The target is an mRNA interferase from Actinomycetota, possibly one domain of a larger protein. Its site combines strands with neighbouring loops, and the binder is an antibody Fv.

Target: MTEASQGEVWFCELEPTRGREQAGRRPVAVISVDQLGTGPSGLAIVVPLTTKPQDNPIRPRIDPPEGGLRERSWGLPDMVRSVDRSRLVERWGKLRPGTVEQLSARVRLLIRT

Starting design: VH: QVQLQQSRAELARPGASVKMSCKASGYTFTSYAIQWVKQRPGQALEWIGYIRLYSGSTKNNQKFKDKATLTADKSSSTAYMQLSSLTSDDSAVYYCARTTPEESYWGQGTTLTVSS VL: DIVLTQSPAILSVTPGDSVSLSCRASQSVENRLHWYQQRSHESPRLLITYTSFLLSGIPSRFSGNGSGTDFTLNINSVETEDFGMYFCQQDLNSPITFGGGTKLEIK

Modelled complex:
């Protein structure tokens, strides 16, 4: 059973159905608290990362070697999602706390009431 | 505690094959790739290749394409490297390793001696 | 293949000296240059990734700098446990390659 700690970067199978293991794989940053990612729910809350250049200020840039990233990447807080931890297939590294805070703050900005 | 425990030293004849093991403990085996590295006495390290454990896919240095075969057994958390058609140039210490930007773990090495 | 040339081959120093080890790449490796230490009869130990990022637990007397083709590993005030071999390694291009090493030995 995979555990997901806050700040970890994982290669993740984001495509939906059972049996389609290769489609839609990309790195994600775990932003959920450790209690969720090690708890009984089997879930983690993640922000996907992309290498496609972003000029949107809500999408922060993250450079190698942070998180074990191989290429310059951008976090996509507006695509935050919950995933089953079984979708986290390979751990690449861990983000600095400040980077996690940036991602989390931008998610909070988008869901404020 | 993360540990990579490699199999014992091997003595082989030219033309034979040998299969070395790298047993992982202290972490989720499929969550990290395993790399293999060769070191002859007094020489540089040479990268052989890696295996991604979640999929079983491999990438090999072309120099070792026909020499080294990388496999794994998920149920025993063990990676394997088979060396074929041994020559004296294959005499070396072979390491397995698991590396991320914040952590690097190496096995203790397996010494292979190929003597005629 | 990218060739990494390390100099000097042997560096003899007294504990307390500060030293710099050179690694030159045959073509640009950008910042994808990593440094390993190997003591006698031990496995390699990764010290620095991506030119200048120290791994957890590596003493701050180690530092790295450079870019492109020219890279340096610095050891401020060498300690007795620092003697051994040092290798650079690139992973920009396949195959991954290592330098021939610099032996740091006691004078």
């Amino acid at each position: 059973m995979t555990e997901a700690s806050q700040g970890e970067v994982w290669f993740c199978e984001l495509e939906p159905t059972r049996g389609r293991e290769q489609a839609g794989r990309r790195p994600v940053a775990v932003i959920s608290v450790d209690q969720l990612g090690t708890g009984p729910s089997g879930l983690a809350i993640v922000v996907p990362l992309t290498t496609k250049p972003q000029d949107n200020p809500i999408r922060p840039r993250i450079d190698p070697p942070e998180g074990g990233l191989r290429e310059r990447s951008w976090g996509l807080p507006d695509m935050v999602r919950s995933v089953d931890r079984s979708r986290l297939v390979e751990r690449w590294g861990k983000l600095r706390p400040g980077t996690v805070e940036q991602l989390s703050a931008r998610v909070r900005l988008l869901i404020r009431t | 505690q993360v540990q990579l425990q490699q199999s014992r030293a091997e003595l082989a004849r030219p033309g034979a094959s040998v299969k070395m093991s790298c047993k992982a403990s202290g972490y989720t085996f499929t969550s990290y790739a395993i790399q293999w590295v060769k070191q002859r006495p007094g020489q540089a390290l040479e990268w052989i290749g890696y295996i991604r454990l979640y999929s079983g896919s491999t990438k090999n240095n072309q120099k070792f394409k026909d020499k080294a075969t990388l496999t794994a057994d998920k149920s025993s958390s063990t990676a394997y490297m088979q060396l074929s058609s041994l020559t004296s140039d294959d005499s070396a210490v072979y390491y397995c390793a698991r590396t991320t930007p914040e952590e690097s773990y190496w096995g203790q090495g397996t010494t292979l001696t190929v003597s005629s | 293949d990218i060739v990494l040339t390390q100099s000097p081959a042997i560096l003899s120093v007294t504990p307390g000296d500060s030293v710099s080890l050179s690694c030159r790449a045959s073509q640009s490796v950008e910042n994808r240059l990593h440094w390993y230490q190997q003591r006698s009869h031990e496995s390699p130990r990764l010290l620095i990734t991506y030119t200048s990022f120290l791994l957890s637990g590596i003493p701050s007397r180690f530092s790295g700098n450079g870019s492109g083709t020219d890279f340096t590993l610095n050891i401020n005030s060498v300690e007795t446990e620092d003697f051994g071999m040092y290798f650079c390694q690139q992973d920009l291009n396949s195959p991954i390659t290592f330098g021939g090493g610099t032996k740091l030995e006691i004078k």

All structures and outcomes here are computed predictions, and no binding has been measured. Numbering is sequential along each chain.

Initially, VH Ser31, Tyr32, Arg52, Tyr54 and Glu102 face the target's strands, while VH Pro101 and VL Arg32, Tyr50 and Phe53 meet its loop from Pro64 to Arg70. Each step alters the best design so far, called the parent.

## Step 1: VH 31

VH Ser31 to His is expected to raise affinity. This CDR-H1 residue keeps its packing against target Trp10 and its backbone hydrogen bond with Arg91. The larger ring also reaches target Thr2, which may explain the gain. The change is kept.

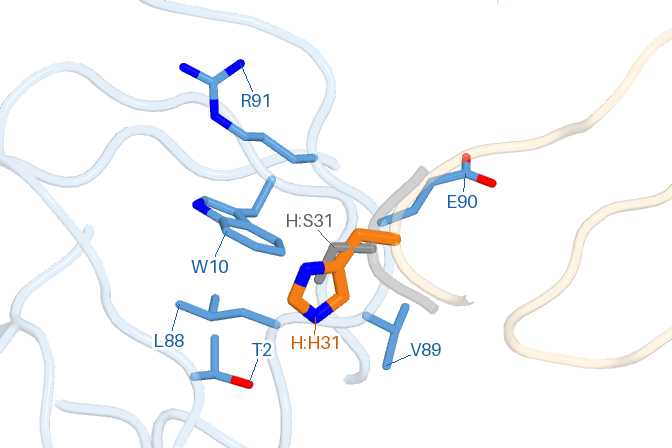
VH Ser31 (gray) to His (orange), with target Thr2, Trp10 and Arg91 in blue. Only one of the repeated predictions is pictured each time, with dashes for its possible hydrogen bonds; a bond that most other predictions lack is treated as absent in the text.

## Step 2: VH 102

If VH Glu102 is changed to Ala, predicted binding is poorer. In the parent, this CDR-H3 glutamate hydrogen-bonds to the target backbone at Gly67, Gly68 and Lys94. A methyl group cannot replace those bonds, and alanine only grazes target Pro65. The parent stays.

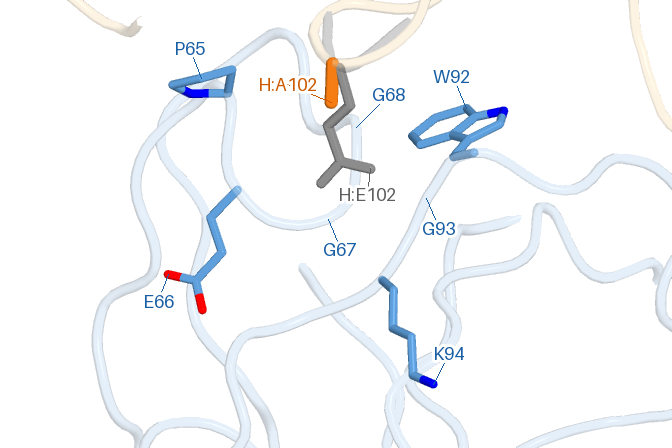
VH Glu102 to Ala, near target Gly67, Gly68 and Lys94.

## Step 3: VH 54 and 102

Relative to the parent, VH Tyr54 to Ile with VH Glu102 to Thr greatly weakens the modelled association. The tyrosine, in CDR-H2, lies against target Phe11, Val89 and Glu90. Both replacements are shorter and may fall short of their partners, but the variant cannot be placed reliably.

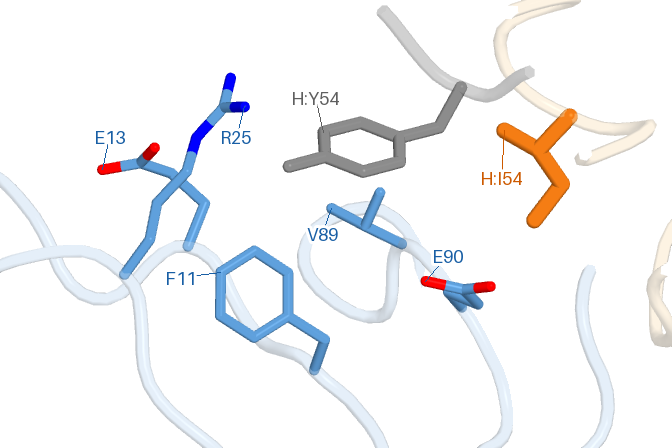
VH Tyr54 to Ile, near target Phe11, Val89 and Glu90.

## Step 4: VH 102

VH Glu102 to Phe is expected to lower affinity sharply. No dependable binding geometry emerges. A bulky nonpolar ring presumably suits the target backbone around Gly67 and Gly68 poorly, since it offers no hydrogen bonds there.

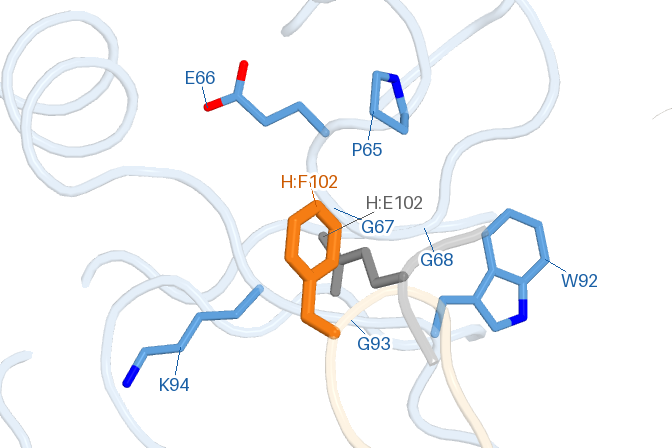
VH Glu102 to Phe, beside target Gly67, Gly68 and Gly93.

## Step 5: VH 54 and 102

With VH Tyr54 to Met and VH Glu102 to Arg, predicted binding is far poorer, and the new contacts are uncertain. Methionine gives up the aromatic surface, while arginine puts a positive hydrogen-bond donor where an acceptor sits. Either could be responsible.

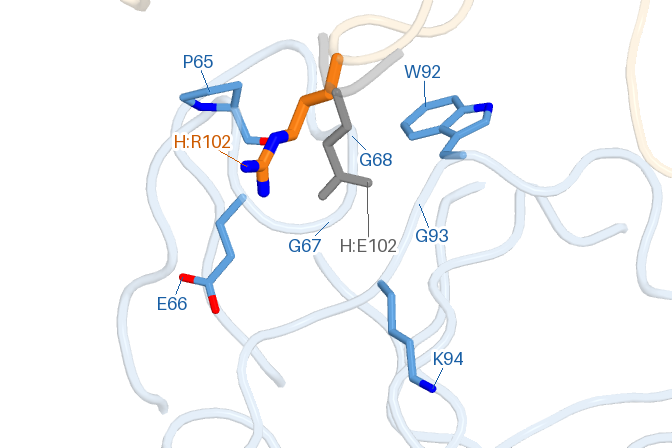
VH Glu102 to Arg, beside target Gly67, Gly68 and Lys94.

## Step 6: VH 32 and 99

Against the parent, VH Tyr32 to Leu with VH Thr99 to Ser greatly weakens the computed association. The CDR-H1 tyrosine rests on target Arg91, whereas the CDR-H3 threonine only brushes Arg70. Losing the ring seems the likelier cause, but the changes come together and leave the placement unresolved.

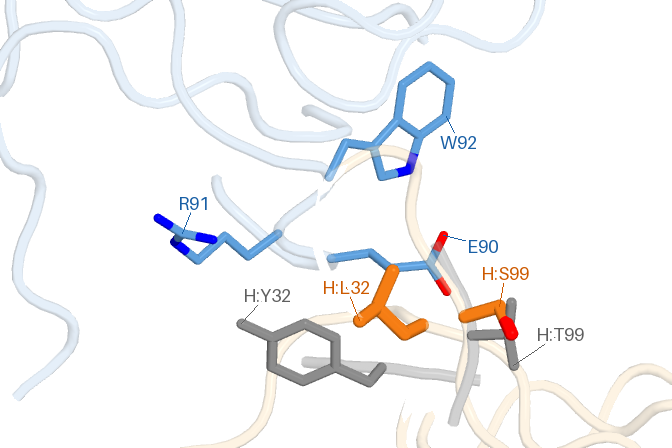
VH Tyr32 to Leu and Thr99 to Ser, overlaid on the parent's pose near target Arg91.

## Step 7: VH 32

VH Tyr32 to Asn is expected to reduce affinity greatly, and gives no trustworthy complex. This single change shows that the position matters by itself. A small amide probably cannot replace the broad face that tyrosine offers target Arg91.

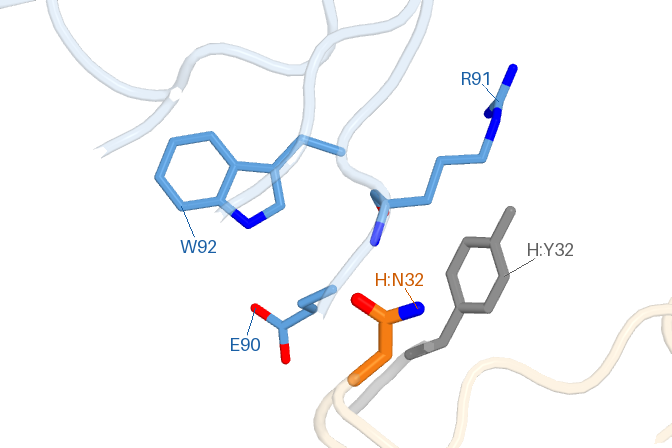
VH Tyr32 to Asn, overlaid on the parent's pose near target Arg91.

## Step 8: VH 52 and VL 32

If VH Arg52 and VL Arg32 both change to Lys, predicted binding is better. VH Lys52, in CDR-H2, preserves the salt bridge to target Glu90. VL Lys32, in CDR-L1, trades contacts with target Arg70 for a salt bridge to Glu71.

Elsewhere, VL Asp91 now pairs with target Arg70, and VH Tyr32 hydrogen-bonds to target Arg91. Improved charge pairing may explain the gain, though neither lysine can be credited alone. Both carry forward.

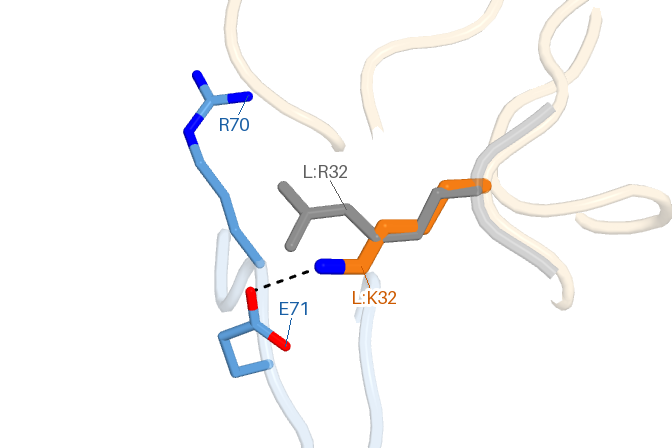
VL Arg32 to Lys, with target Arg70 and Glu71.

## Step 9: VH 32

Relative to the new parent, VH Tyr32 to Ile severely weakens the predicted association. Tyrosine both packs against and hydrogen-bonds to target Arg91. Branched, nonpolar isoleucine seems a poor substitute in either role, although its own contacts cannot be established.

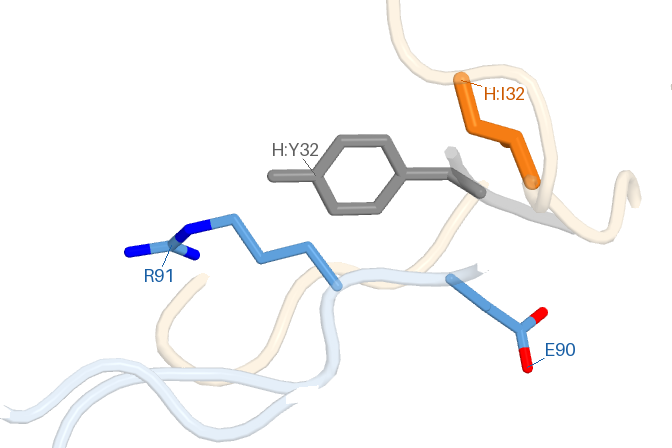
VH Tyr32 to Ile, superimposed on the parent's pose by target Glu90 and Arg91.

## Step 10: VL 50 and 91

VL Tyr50 to Leu with VL Asp91 to Glu is expected to lower affinity greatly. In CDR-L2, leucine still touches target Pro64 and Arg70, but loses Pro65 and the hydrogen bond to the Arg70 backbone. In CDR-L3, glutamate retains the salt bridge to target Arg70. VH His31 and Tyr54 also lose target Thr2 and Phe11 respectively, suggesting a shift across the interface.

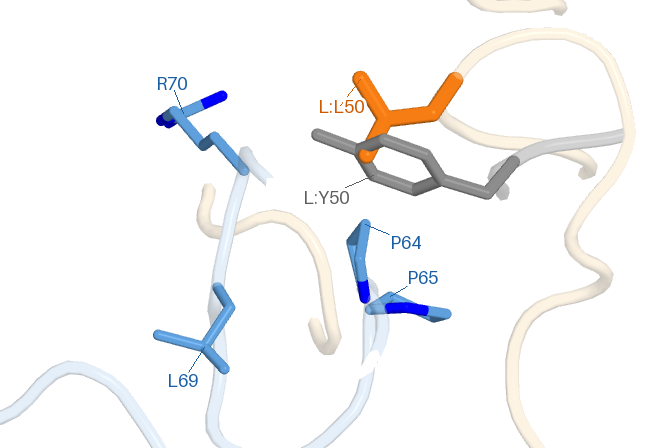
VL Tyr50 to Leu, with target Pro64, Pro65 and Arg70.

## Step 11: VH 30 and 102

With VH Thr30 to Ser and VH Glu102 to Gln, predicted binding improves. Either residue at VH 30, in CDR-H1, only skims target Val89. Glutamine keeps the hydrogen bonds to the target backbone at Gly68 and Lys94, so a negative charge appears unnecessary here.

The bond to target Gly67 disappears, as does that between VH Tyr32 and target Arg91, so the contacts do not explain the gain. Both changes join the parent.

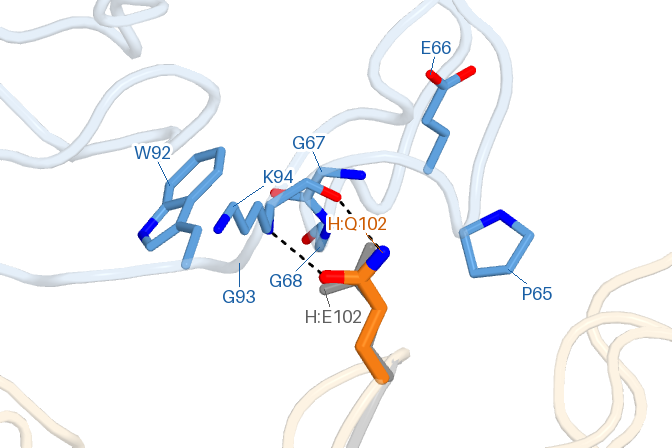
VH Glu102 to Gln, with target Gly67, Gly68 and Lys94.

## Step 12: VH 32 and 101

Compared with this parent, VH Tyr32 to Asp with VH Pro101 to Glu greatly weakens the modelled association, leaving no reliable pose. The CDR-H3 proline nestles against target Pro65, Gly68 and Arg70. Although both positions lie near target arginines, added negative charge apparently cannot make up for the rings removed.

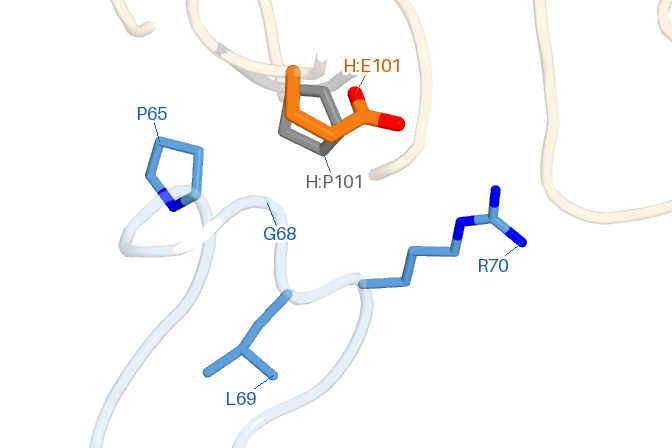
VH Pro101 to Glu, near target Pro65, Gly68 and Arg70.

## Step 13: VH 32

VH Tyr32 to Gly is expected to cut affinity sharply. The complex is ill defined, plausibly because glycine leaves no side chain to support target Arg91 and makes CDR-H1 more flexible.

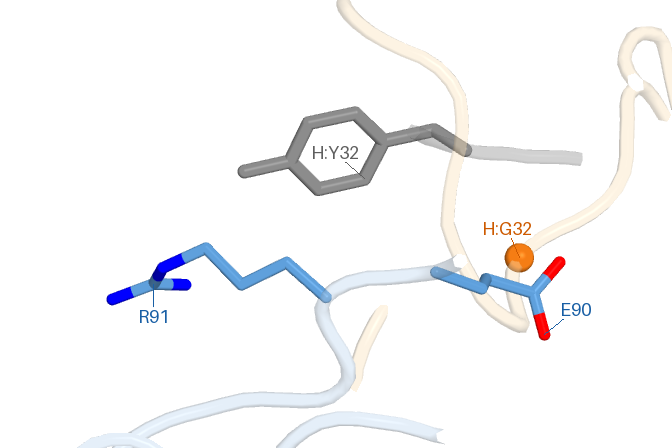
VH Tyr32 to Gly, overlaid on the parent's pose by target Glu90 and Arg91.

## Step 14: VH 32 and 103

If VH Tyr32 changes to Gln and VH Glu103 to Trp, predicted binding is much poorer. The CDR-H3 glutamate hardly contacts target Arg91, and where tryptophan would sit is unclear. Given the earlier steps, losing the tyrosine could suffice.

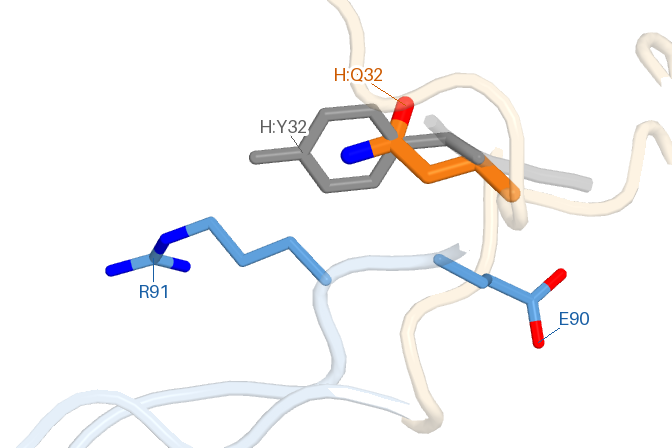
VH Tyr32 to Gln, superimposed on the parent's pose near target Arg91.

## Step 15: VH 54 and 102

Relative to the parent, VH Tyr54 to Phe with VH Gln102 to Ile weakens the computed association. Phenylalanine keeps the tyrosine's packing partners. Isoleucine moves against target Pro65 and forfeits the backbone hydrogen bonds, making it the likelier cause. Target Arg70 also loses its salt bridge with VL Asp91 and a backbone hydrogen bond that VL Lys32 makes in the parent.

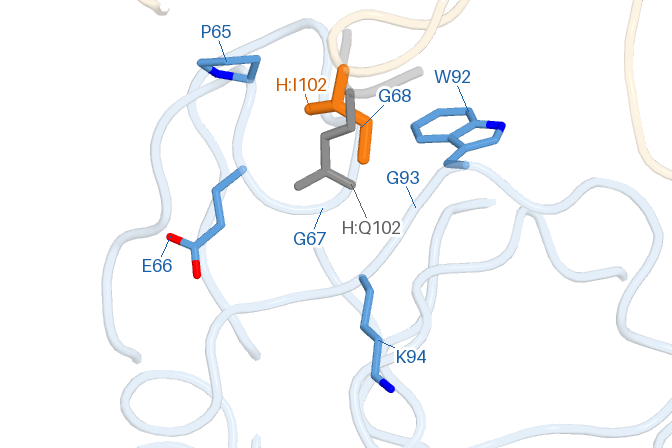
VH Gln102 to Ile, with target Pro65, Gly68 and Lys94.

## Step 16: VH 32 and VL 53

VH Tyr32 to Lys with VL Phe53 to His is expected to lower affinity greatly. Lysine brings positive charge toward target Arg91, while histidine makes the CDR-L2 ring covering target Pro65 more polar. Both might hurt, but the geometry is too uncertain to tell.

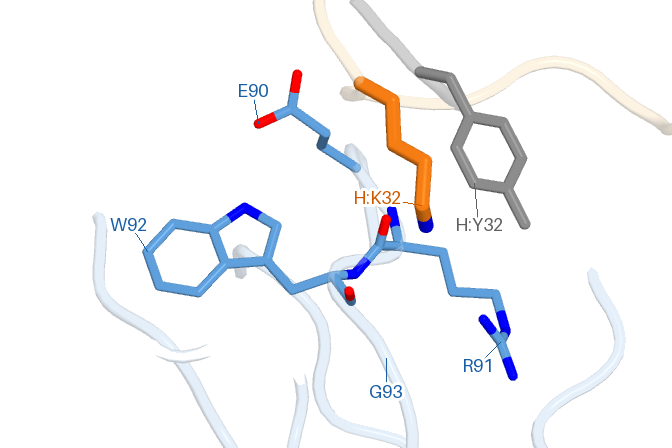
VH Tyr32 to Lys, overlaid on the parent's pose near target Arg91.

## Step 17: VH 101 and VL 49

With VH Pro101 to Val and VL Thr49 to Trp, predicted binding is far poorer. Valine retains proline's partners, and the framework tryptophan presses on target Pro65, which threonine scarcely reaches. However, VH Gln102 loses its hydrogen bond to target Gly68 while gaining contact with Gly93, and VL Tyr50 stops packing against target Arg70. Added bulk or an altered loop shape may displace these neighbours. The parent stays.

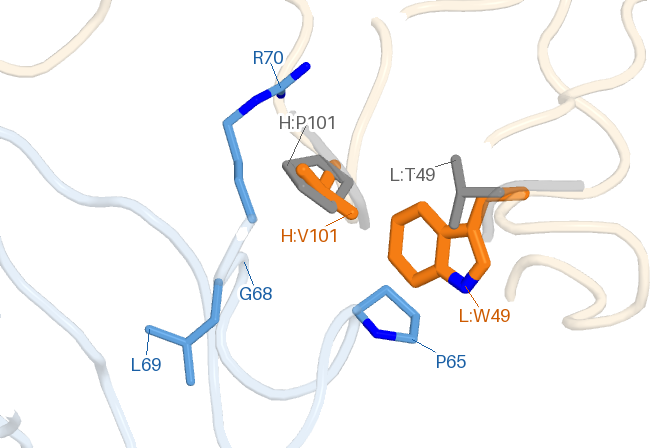
VH Pro101 to Val and VL Thr49 to Trp, with target Pro65, Gly68 and Arg70.

## What the target wants

The best design comes from step 11 and is predicted to bind far better than the start. It carries VH Thr30 to Ser, Ser31 to His, Arg52 to Lys and Glu102 to Gln, plus VL Arg32 to Lys.

Final design: VH: QVQLQQSRAELARPGASVKMSCKASGYTFSHYAIQWVKQRPGQALEWIGYIKLYSGSTKNNQKFKDKATLTADKSSSTAYMQLSSLTSDDSAVYYCARTTPQESYWGQGTTLTVSS VL: DIVLTQSPAILSVTPGDSVSLSCRASQSVENKLHWYQQRSHESPRLLITYTSFLLSGIPSRFSGNGSGTDFTLNINSVETEDFGMYFCQQDLNSPITFGGGTKLEIK

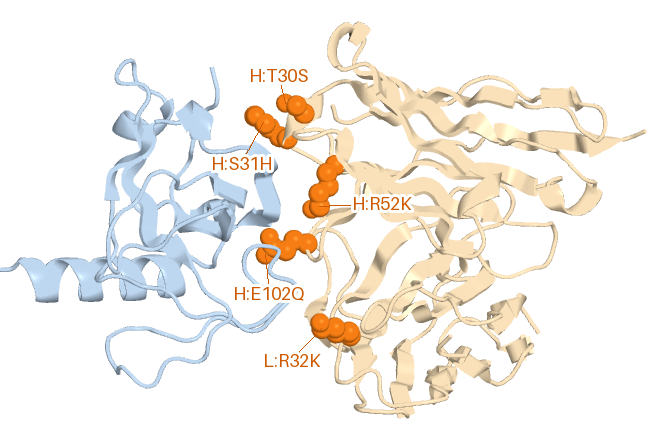
The final complex, with the target pale blue, the binder pale orange and the changed side chains as orange spheres.

Along the strands, the predictions favor rings and a complementary charge: VH His31 against target Thr2 and Trp10, VH Tyr32 on target Arg91, VH Tyr54 over target Phe11 and Val89, and VH Lys52 paired with target Glu90. At VH 102, they favor glutamine or glutamate, long polar side chains that accept hydrogen bonds from the target backbone.

Around the target's Pro64 and Pro65, they favor retaining VH Pro101, VL Tyr50 and VL Phe53, with VL Asp91 and Lys32 matching the charges of target Arg70 and Glu71. These preferences, like those at VH 52 and 54, rest on paired changes and are less certain.

The predictions disfavor every tested replacement of VH Tyr32, as well as short, nonpolar or positive side chains at VH 102. They also caution against extra packing that comes at the cost of existing hydrogen bonds.